# Antibody substitutions against a winged helix-turn-helix regulator

The target was a winged helix-turn-helix transcriptional regulator from Actinomycetota: MGPHRDPHSDAVFRALADPTRRRVLELLRDGERPVADLVAACATTQPAMSQHLRTLREAGLAQYRQDGRRRLYRIEEAPLHEVMAWLMRYDGGSPRR

The starting antibody Fv, numbered sequentially along each chain, was: VH: EVQLVQSGAEVKKPGESLKISCKGSGYTFTDYEMHWVRQAPGQRLEWMGSINTDTGKPAYNQKFKDRFVFSLDTSVSTAYLQISSLKAEDTAVYYCARGDDGILDYWGQGTTVTVSS VL: DIQMTQSPSSVSASVGDRVTITCSASQGSDGILNWYQQKPGKAPKLLIYHADTLQSGVPSRFSGSGSGTDFTLTISSLQPEDFATYYCQYEDNGAITFGGGTKLEIK

The predicted pose of the binder on its target:
Amino acid sequence: MGPHRDPHSDAVFRALADPTRRRVLELLRDGERPVADLVAACATTQPAMSQHLRTLREAGLAQYRQDGRRRLYRIEEAPLHEVMAWLMRYDGGSPRR
Amino acid sequence: EVQLVQSGAEVKKPGESLKISCKGSGYTFTDYEMHWVRQAPGQRLEWMGSINTDTGKPAYNQKFKDRFVFSLDTSVSTAYLQISSLKAEDTAVYYCARGDDGILDYWGQGTTVTVSS
Amino acid sequence: DIQMTQSPSSVSASVGDRVTITCSASQGSDGILNWYQQKPGKAPKLLIYHADTLQSGVPSRFSGSGSGTDFTLTISSLQPEDFATYYCQYEDNGAITFGGGTKLEIK
Repeated sequence: MGPHRDPHSDAVFRALADPTRRRVLELLRDGERPVADLVAACATTQPAMSQHLRTLREAGLAQYRQDGRRRLYRIEEAPLHEVMAWLMRYDGGSPRR
Repeated sequence: EVQLVQSGAEVKKPGESLKISCKGSGYTFTDYEMHWVRQAPGQRLEWMGSINTDTGKPAYNQKFKDRFVFSLDTSVSTAYLQISSLKAEDTAVYYCARGDDGILDYWGQGTTVTVSS
Repeated sequence: DIQMTQSPSSVSASVGDRVTITCSASQGSDGILNWYQQKPGKAPKLLIYHADTLQSGVPSRFSGSGSGTDFTLTISSLQPEDFATYYCQYEDNGAITFGGGTKLEIK
């Protein structure tokens, strides 16, 4: 459980509640991407994308590295694992304890 | 055109509180970070922190995690800095600045705060 | 924490001179650096972002260079309106640090 004492923190759920941010996470599963690629793929403006990416960073779902003047974003999956573990408690296929 | 207009100068006594406003216009308020920067007389610029204007989540410089609260009213495109339990060392000019990934491209005019007994 | 060392702390120069201001980060990182001009009694104004990109409306006599830990702001031909204090500003993973400033005085 590392840094999260509440695996269902509001920050993660808020980050996932927006279709643009879900699309961003989808794109980042294929590898690191610069902000310009995410802007183009999501039909949004660069400043709006930057705020989406900040919201993802605040939730621990994304990080970046600087490559010259570009920020190359990557997905961070640990908070998703915590949400998945929580969701699995409500999966009808999971063994009852 | 982009403008950030801050509330007027404040003269306060130690122990009092104040709330500085910063109203943005000419742009989509929730698309940009809002930053707060302090400048004591004759001193360097000092970053206090920022707020995600879409979520309202602040991030504070560790030096400013006590007595300083960032907030928003997005319905009027306004950011707030609240300072409680004022001390003489809080005497400074306080700026708001719009941010895009740490690039502070537009600044408010500054709010001069004087704390004296 | 990354500290920014800006030098010189002040410089006195004549109109037409070439002026160079440096800013150094205390350790290497993948952060970005921006430059600001501040005139007395006024808010800072963005001059250069991402080390070398001129902000719209900034005269071409201003230029920036550098990467990693060492950065430079250059004014190629100093003008009377360039009397101001200049700040570098580093950003790394959401955290911002300003340099100590360089006061540029026109002789």

Every structure and effect reported here was predicted by computation, not measured.

## Contacts around target Q51, Q66 and P47

The first variant, T to I at position 53 of VH, ranked worse than the starting design. In CDR-H2, threonine had hydrogen-bonded to target Q51, which isoleucine, lacking a hydroxyl, only grazed. Hydrogen bonds from the VH T30 backbone to target Q51 and from VH D100 to target S50 also disappeared.

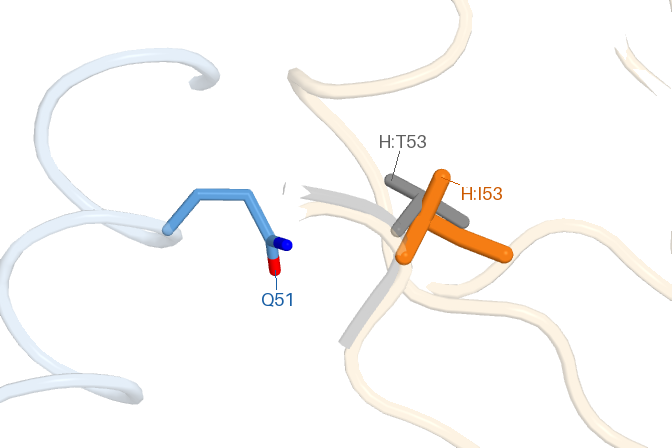
T to I at VH position 53 beside target Q51, with the old side chain gray, the new one orange and target residues blue. Dashes in these pictures mark polar contacts in a single prediction; a bond that most other predictions lack is treated as absent in the text.

D to N at position 92 of VL was predicted to bind better and became the incumbent. Both the acid and its neutral amide made only marginal contact with target Y64 from CDR-L3, so the contacts did not explain the gain.

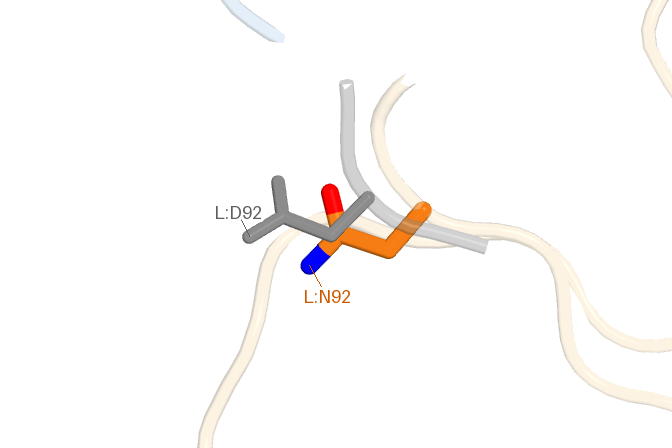
D to N at VL position 92, with no target residue close enough to draw.

With D to T at position 30 of VL, the design ranked far worse. The CDR-L1 aspartate had rested against Q66 on a target strand. The variant could not be placed reliably on the target, leaving the cause uncertain.

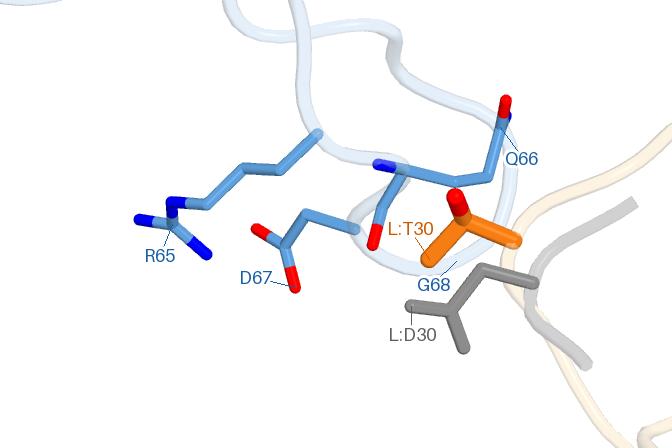
D to T at VL position 30, overlaid on the earlier design's pose, with target R65, Q66, D67 and G68.

D to Y at position 100 of VH was predicted to improve binding and was carried forward. In CDR-H3, aspartate had hydrogen-bonded to target Q46 and S50 and touched P47. Tyrosine lay against Q46 and P47, while neighboring VH D101 gained a hydrogen bond to Q46. The broad ring probably suited the proline surface, enough to offset the lost bonds, including one from the VL N93 backbone to target Y64.

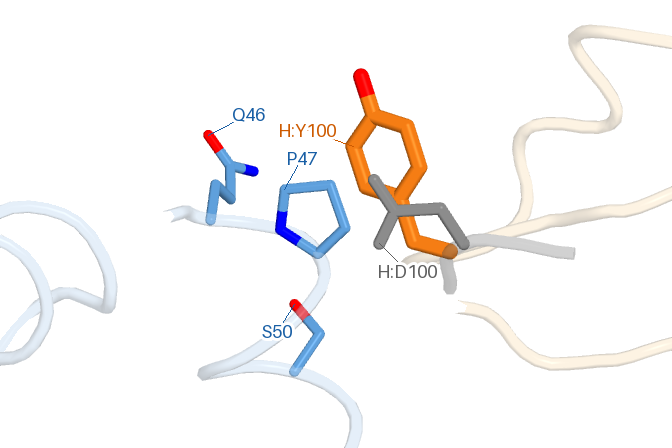
D to Y at VH position 100, with target Q46, P47 and S50.

## CDR-H2 on the helical face, and CDR-L1

S to R at position 50 of VH was predicted to bind far worse. Serine had hydrogen-bonded to target R54. Arginine formed a salt bridge with target E58 but pressed its positive charge against R54, and VH N52 lost its contacts with target Q51, R54 and E58. Repulsion and crowding probably outweighed the new bridge.

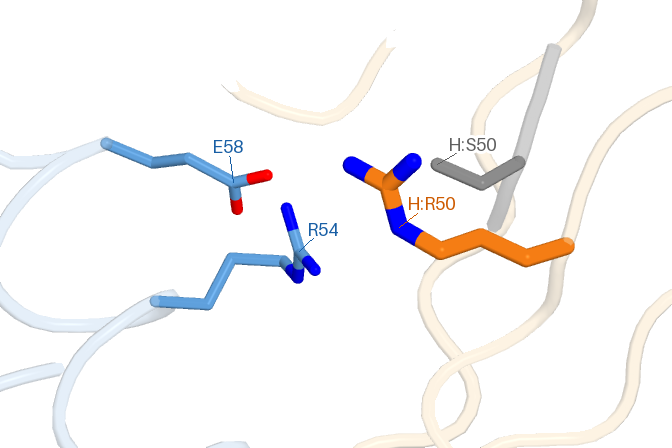
S to R at VH position 50, with target R54 and E58.

N to Y at position 52 of VH ranked far worse than the incumbent. Asparagine, whose amide both donates and accepts hydrogen bonds, had bonded to target Q51, T55 and E58 while lying against R54. Tyrosine yielded no dependable model of the complex, plausibly because its ring could not fit that polar network.

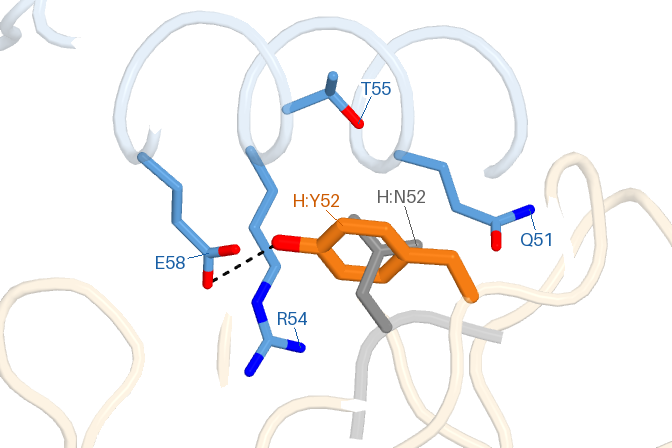
N to Y at VH position 52, with target Q51, R54, T55 and E58.

D to G at position 30 of VL left predicted binding about the same, and the incumbent stayed. Glycine only brushed target Q66 and G68, suggesting that the aspartate's contact with Q66 contributed little.

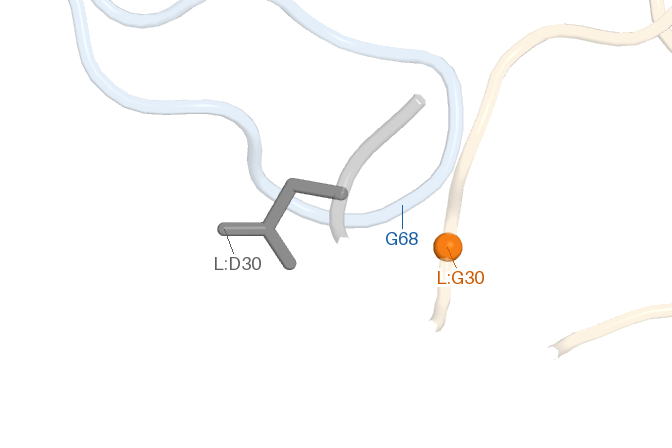
D to G at VL position 30, with the old binder overlaid on the new pose and target G68 drawn.

For N to W at position 52 of VH, the prediction was far worse binding. As with tyrosine, the binding arrangement was uncertain. A large ring again seemed a poor replacement for a compact amide bridging target Q51, T55 and E58.

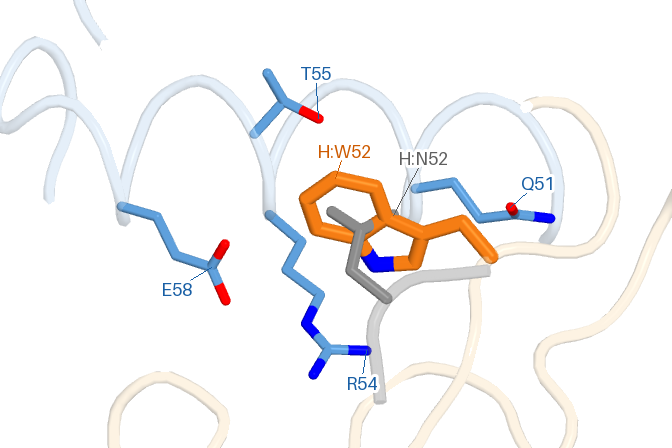
N to W at VH position 52, with target Q51, R54, T55 and E58.

S to G at position 50 of VH was predicted to impair binding. Glycine gave up the hydrogen bond to target R54, and VH E33 and N52 stopped resting on that arginine. N52 also lost its bond to target Q51, although the VH D31 backbone gained bonds to target A48 and Q51. Together with the arginine variant, this suggested that a small hydroxyl group helped organize the contacts around R54.

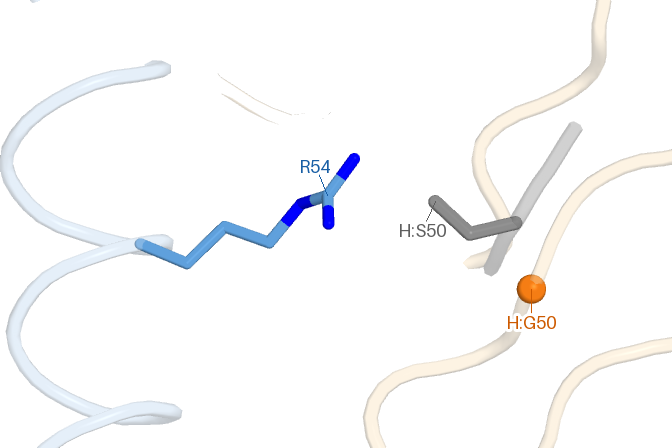
S to G at VH position 50, with target R54.

The variant with T to K at position 53 of VH ranked far worse. Lysine scarcely reached target Q51, and both the threonine's and VH N52's hydrogen bonds to it vanished. New bonds from VH D54 to target T55 and from the VH D101 backbone to target R71 did not compensate. Both replacements at position 53 thus pointed to a need for the short polar side chain.

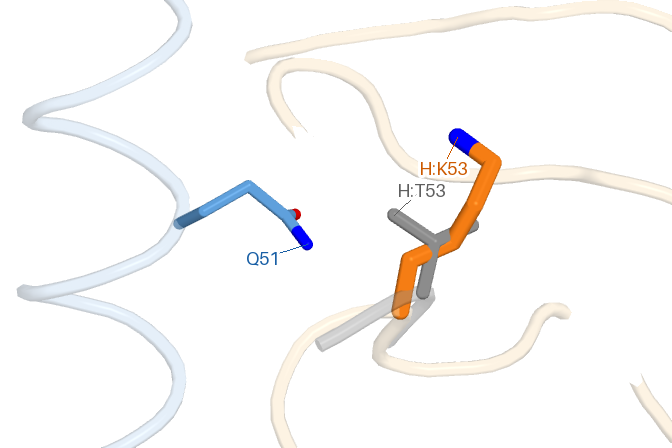
T to K at VH position 53, with target Q51.

## The target's strands and helical rim

E to D at position 91 of VL ranked about level with the incumbent and was not kept. The shorter CDR-L3 acid preserved the salt bridge with target R71, and the VL G94 backbone gained a hydrogen bond to target Y64. Either acid apparently reached the arginine adequately.

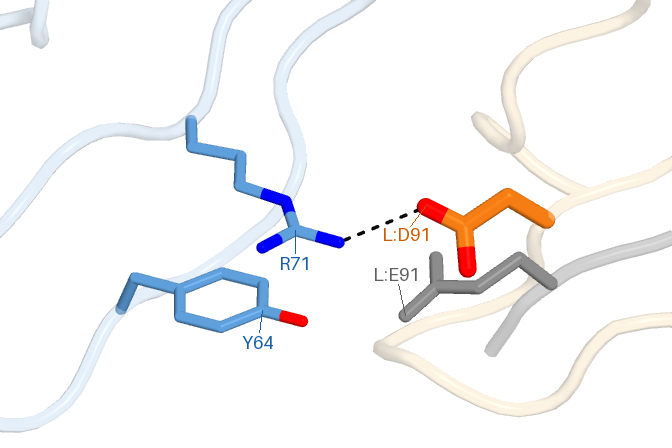
E to D at VL position 91, with target Y64 and R71.

D to S at position 30 of VL made little difference to predicted binding and was set aside. Serine still lay against target Q66 and added a hydrogen bond to its backbone. Since glycine and serine were tolerated, charge seemed dispensable. Threonine's branching may have been the problem, though it was tried on an earlier incumbent.

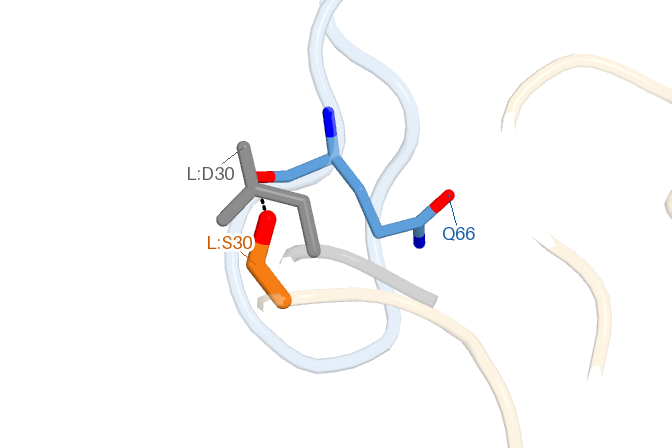
D to S at VL position 30, with target Q66.

With D to E at position 54 of VH, the ranking was essentially unchanged, so aspartate remained. Glutamate kept the CDR-H2 salt bridge with target R21 and added a hydrogen bond to target T55, but approached the negatively charged target D18. These effects may have cancelled.

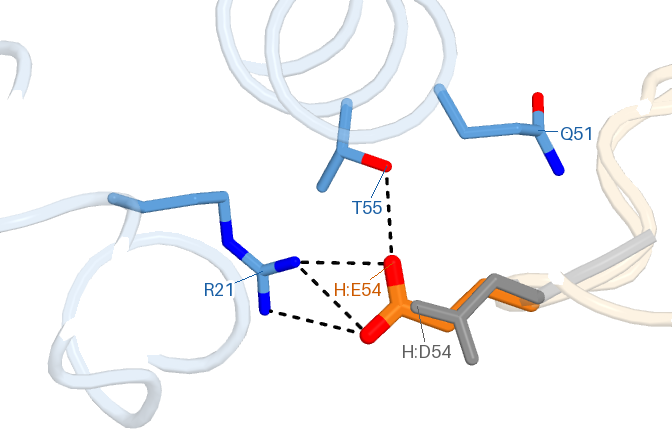
D to E at VH position 54, with target R21, Q51 and T55.

Y to W at position 32 of VH was predicted to bind better and became the new incumbent. Both rings sat against target P47 from CDR-H1, and with tryptophan the VH D31 backbone gained a hydrogen bond to the target A48 backbone. The larger ring may have seated the loop more snugly. That bond alone was no guarantee, having also appeared with glycine at VH position 50.

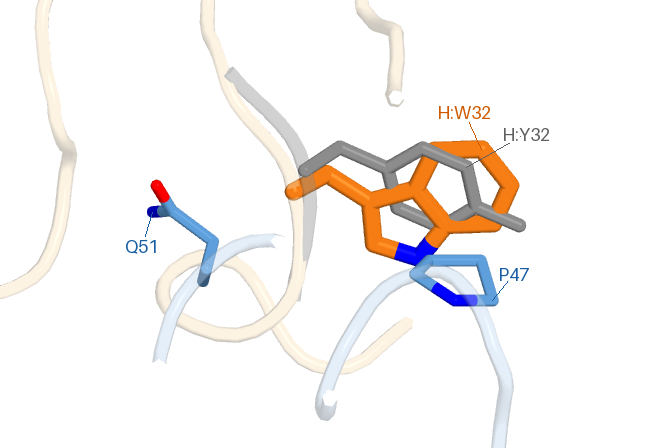
Y to W at VH position 32, with target P47 and Q51.

## Acidic side chains and the target's arginines

D to L at position 101 of VH ranked worse. The CDR-H3 aspartate had hydrogen-bonded to target Q46 and S50 and formed a salt bridge with R71. Leucine made only packing contacts, with target V35, S50 and R71, and VL D30 lost its contact with target Q66. Nonpolar contact apparently could not replace the carboxylate's interactions.

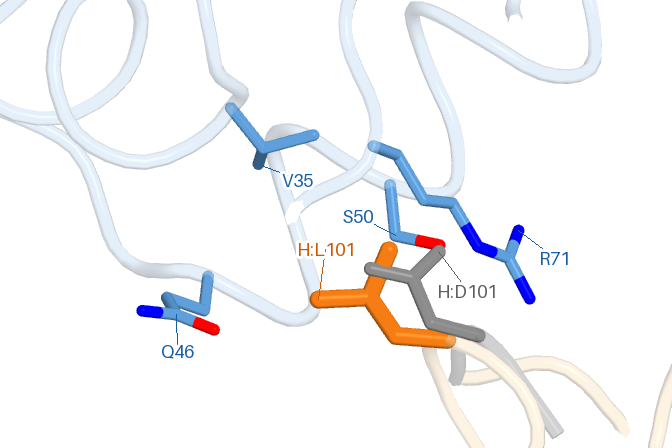
D to L at VH position 101, with target V35, Q46, S50 and R71.

N to E at position 92 of VL was predicted to bind about equally well and was not adopted. Neither residue touched the target consistently. Because restoring an acid had no clear cost, the earlier gain from asparagine could not simply be credited to removing charge.

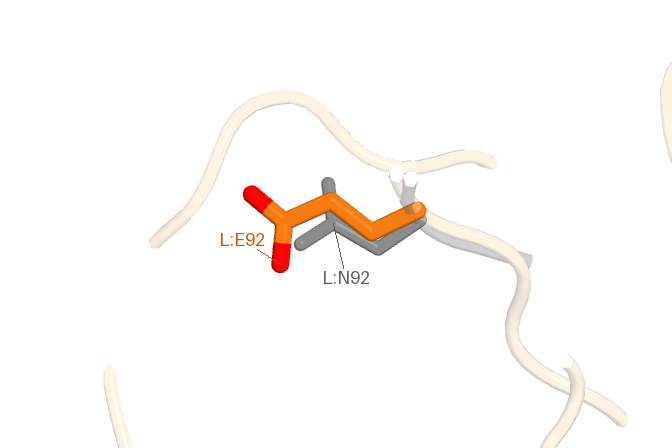
N to E at VL position 92, with no target residue close enough to draw.

D to E at position 54 of VH, now on the incumbent carrying VH W32, again ranked about the same and was not kept. Glutamate retained the salt bridge with target R21 and bonded to target T55, while its backbone bonded to target R14. Proximity to target D18 may again have offset the additions.

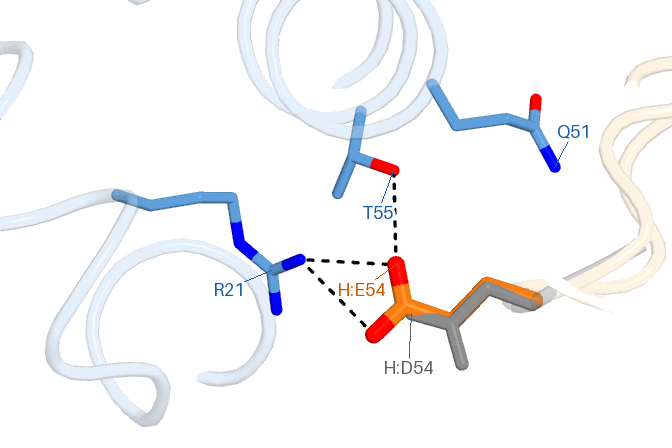
D to E at VH position 54 in the W32 background, with target R21, Q51 and T55.

## The whole interface

The best design combined Y to W at VH position 32, D to Y at VH position 100 and D to N at VL position 92. It ranked far better than the start, with a confidently predicted interface.

Its sequence was: VH: EVQLVQSGAEVKKPGESLKISCKGSGYTFTDWEMHWVRQAPGQRLEWMGSINTDTGKPAYNQKFKDRFVFSLDTSVSTAYLQISSLKAEDTAVYYCARGYDGILDYWGQGTTVTVSS VL: DIQMTQSPSSVSASVGDRVTITCSASQGSDGILNWYQQKPGKAPKLLIYHADTLQSGVPSRFSGSGSGTDFTLTISSLQPEDFATYYCQYENNGAITFGGGTKLEIK

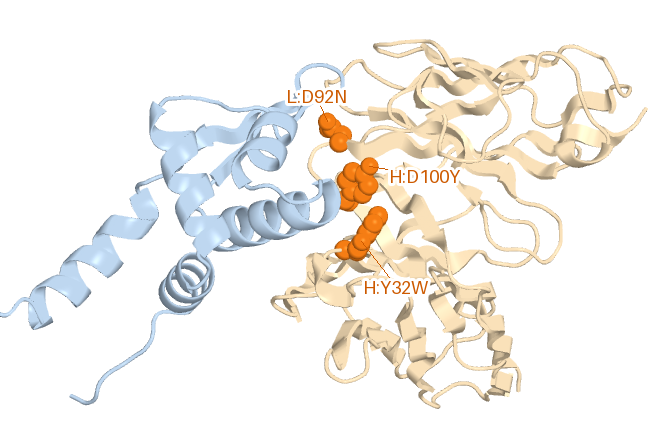
The final complex, with the target pale blue, the binder pale orange and side chains differing from the start as orange spheres.

The predictions favored aromatic rings at VH positions 32 and 100, against target P47. Along the helical face from target Q51 to E58, they favored small hydrogen-bonding side chains: VH S50, N52 and T53. Acids suited the target's arginines, with VH D101 and either acid at VL position 91 facing R71, and either acid at VH position 54 facing R21. Salt bridges from VH E33 to target R54 and from VL D52 to target R69 were also modelled, but never tested by substitution. VL position 92 favored asparagine over aspartate for unexplained reasons, with glutamate comparable to asparagine.

The substitutions to avoid, on these predictions, were large rings at VH position 52, arginine or glycine at VH position 50, isoleucine or lysine at VH position 53, leucine at VH position 101 and threonine at VL position 30. Added bulk was favored beside the target's proline, while its polar network was best served by compact hydrogen-bonding partners.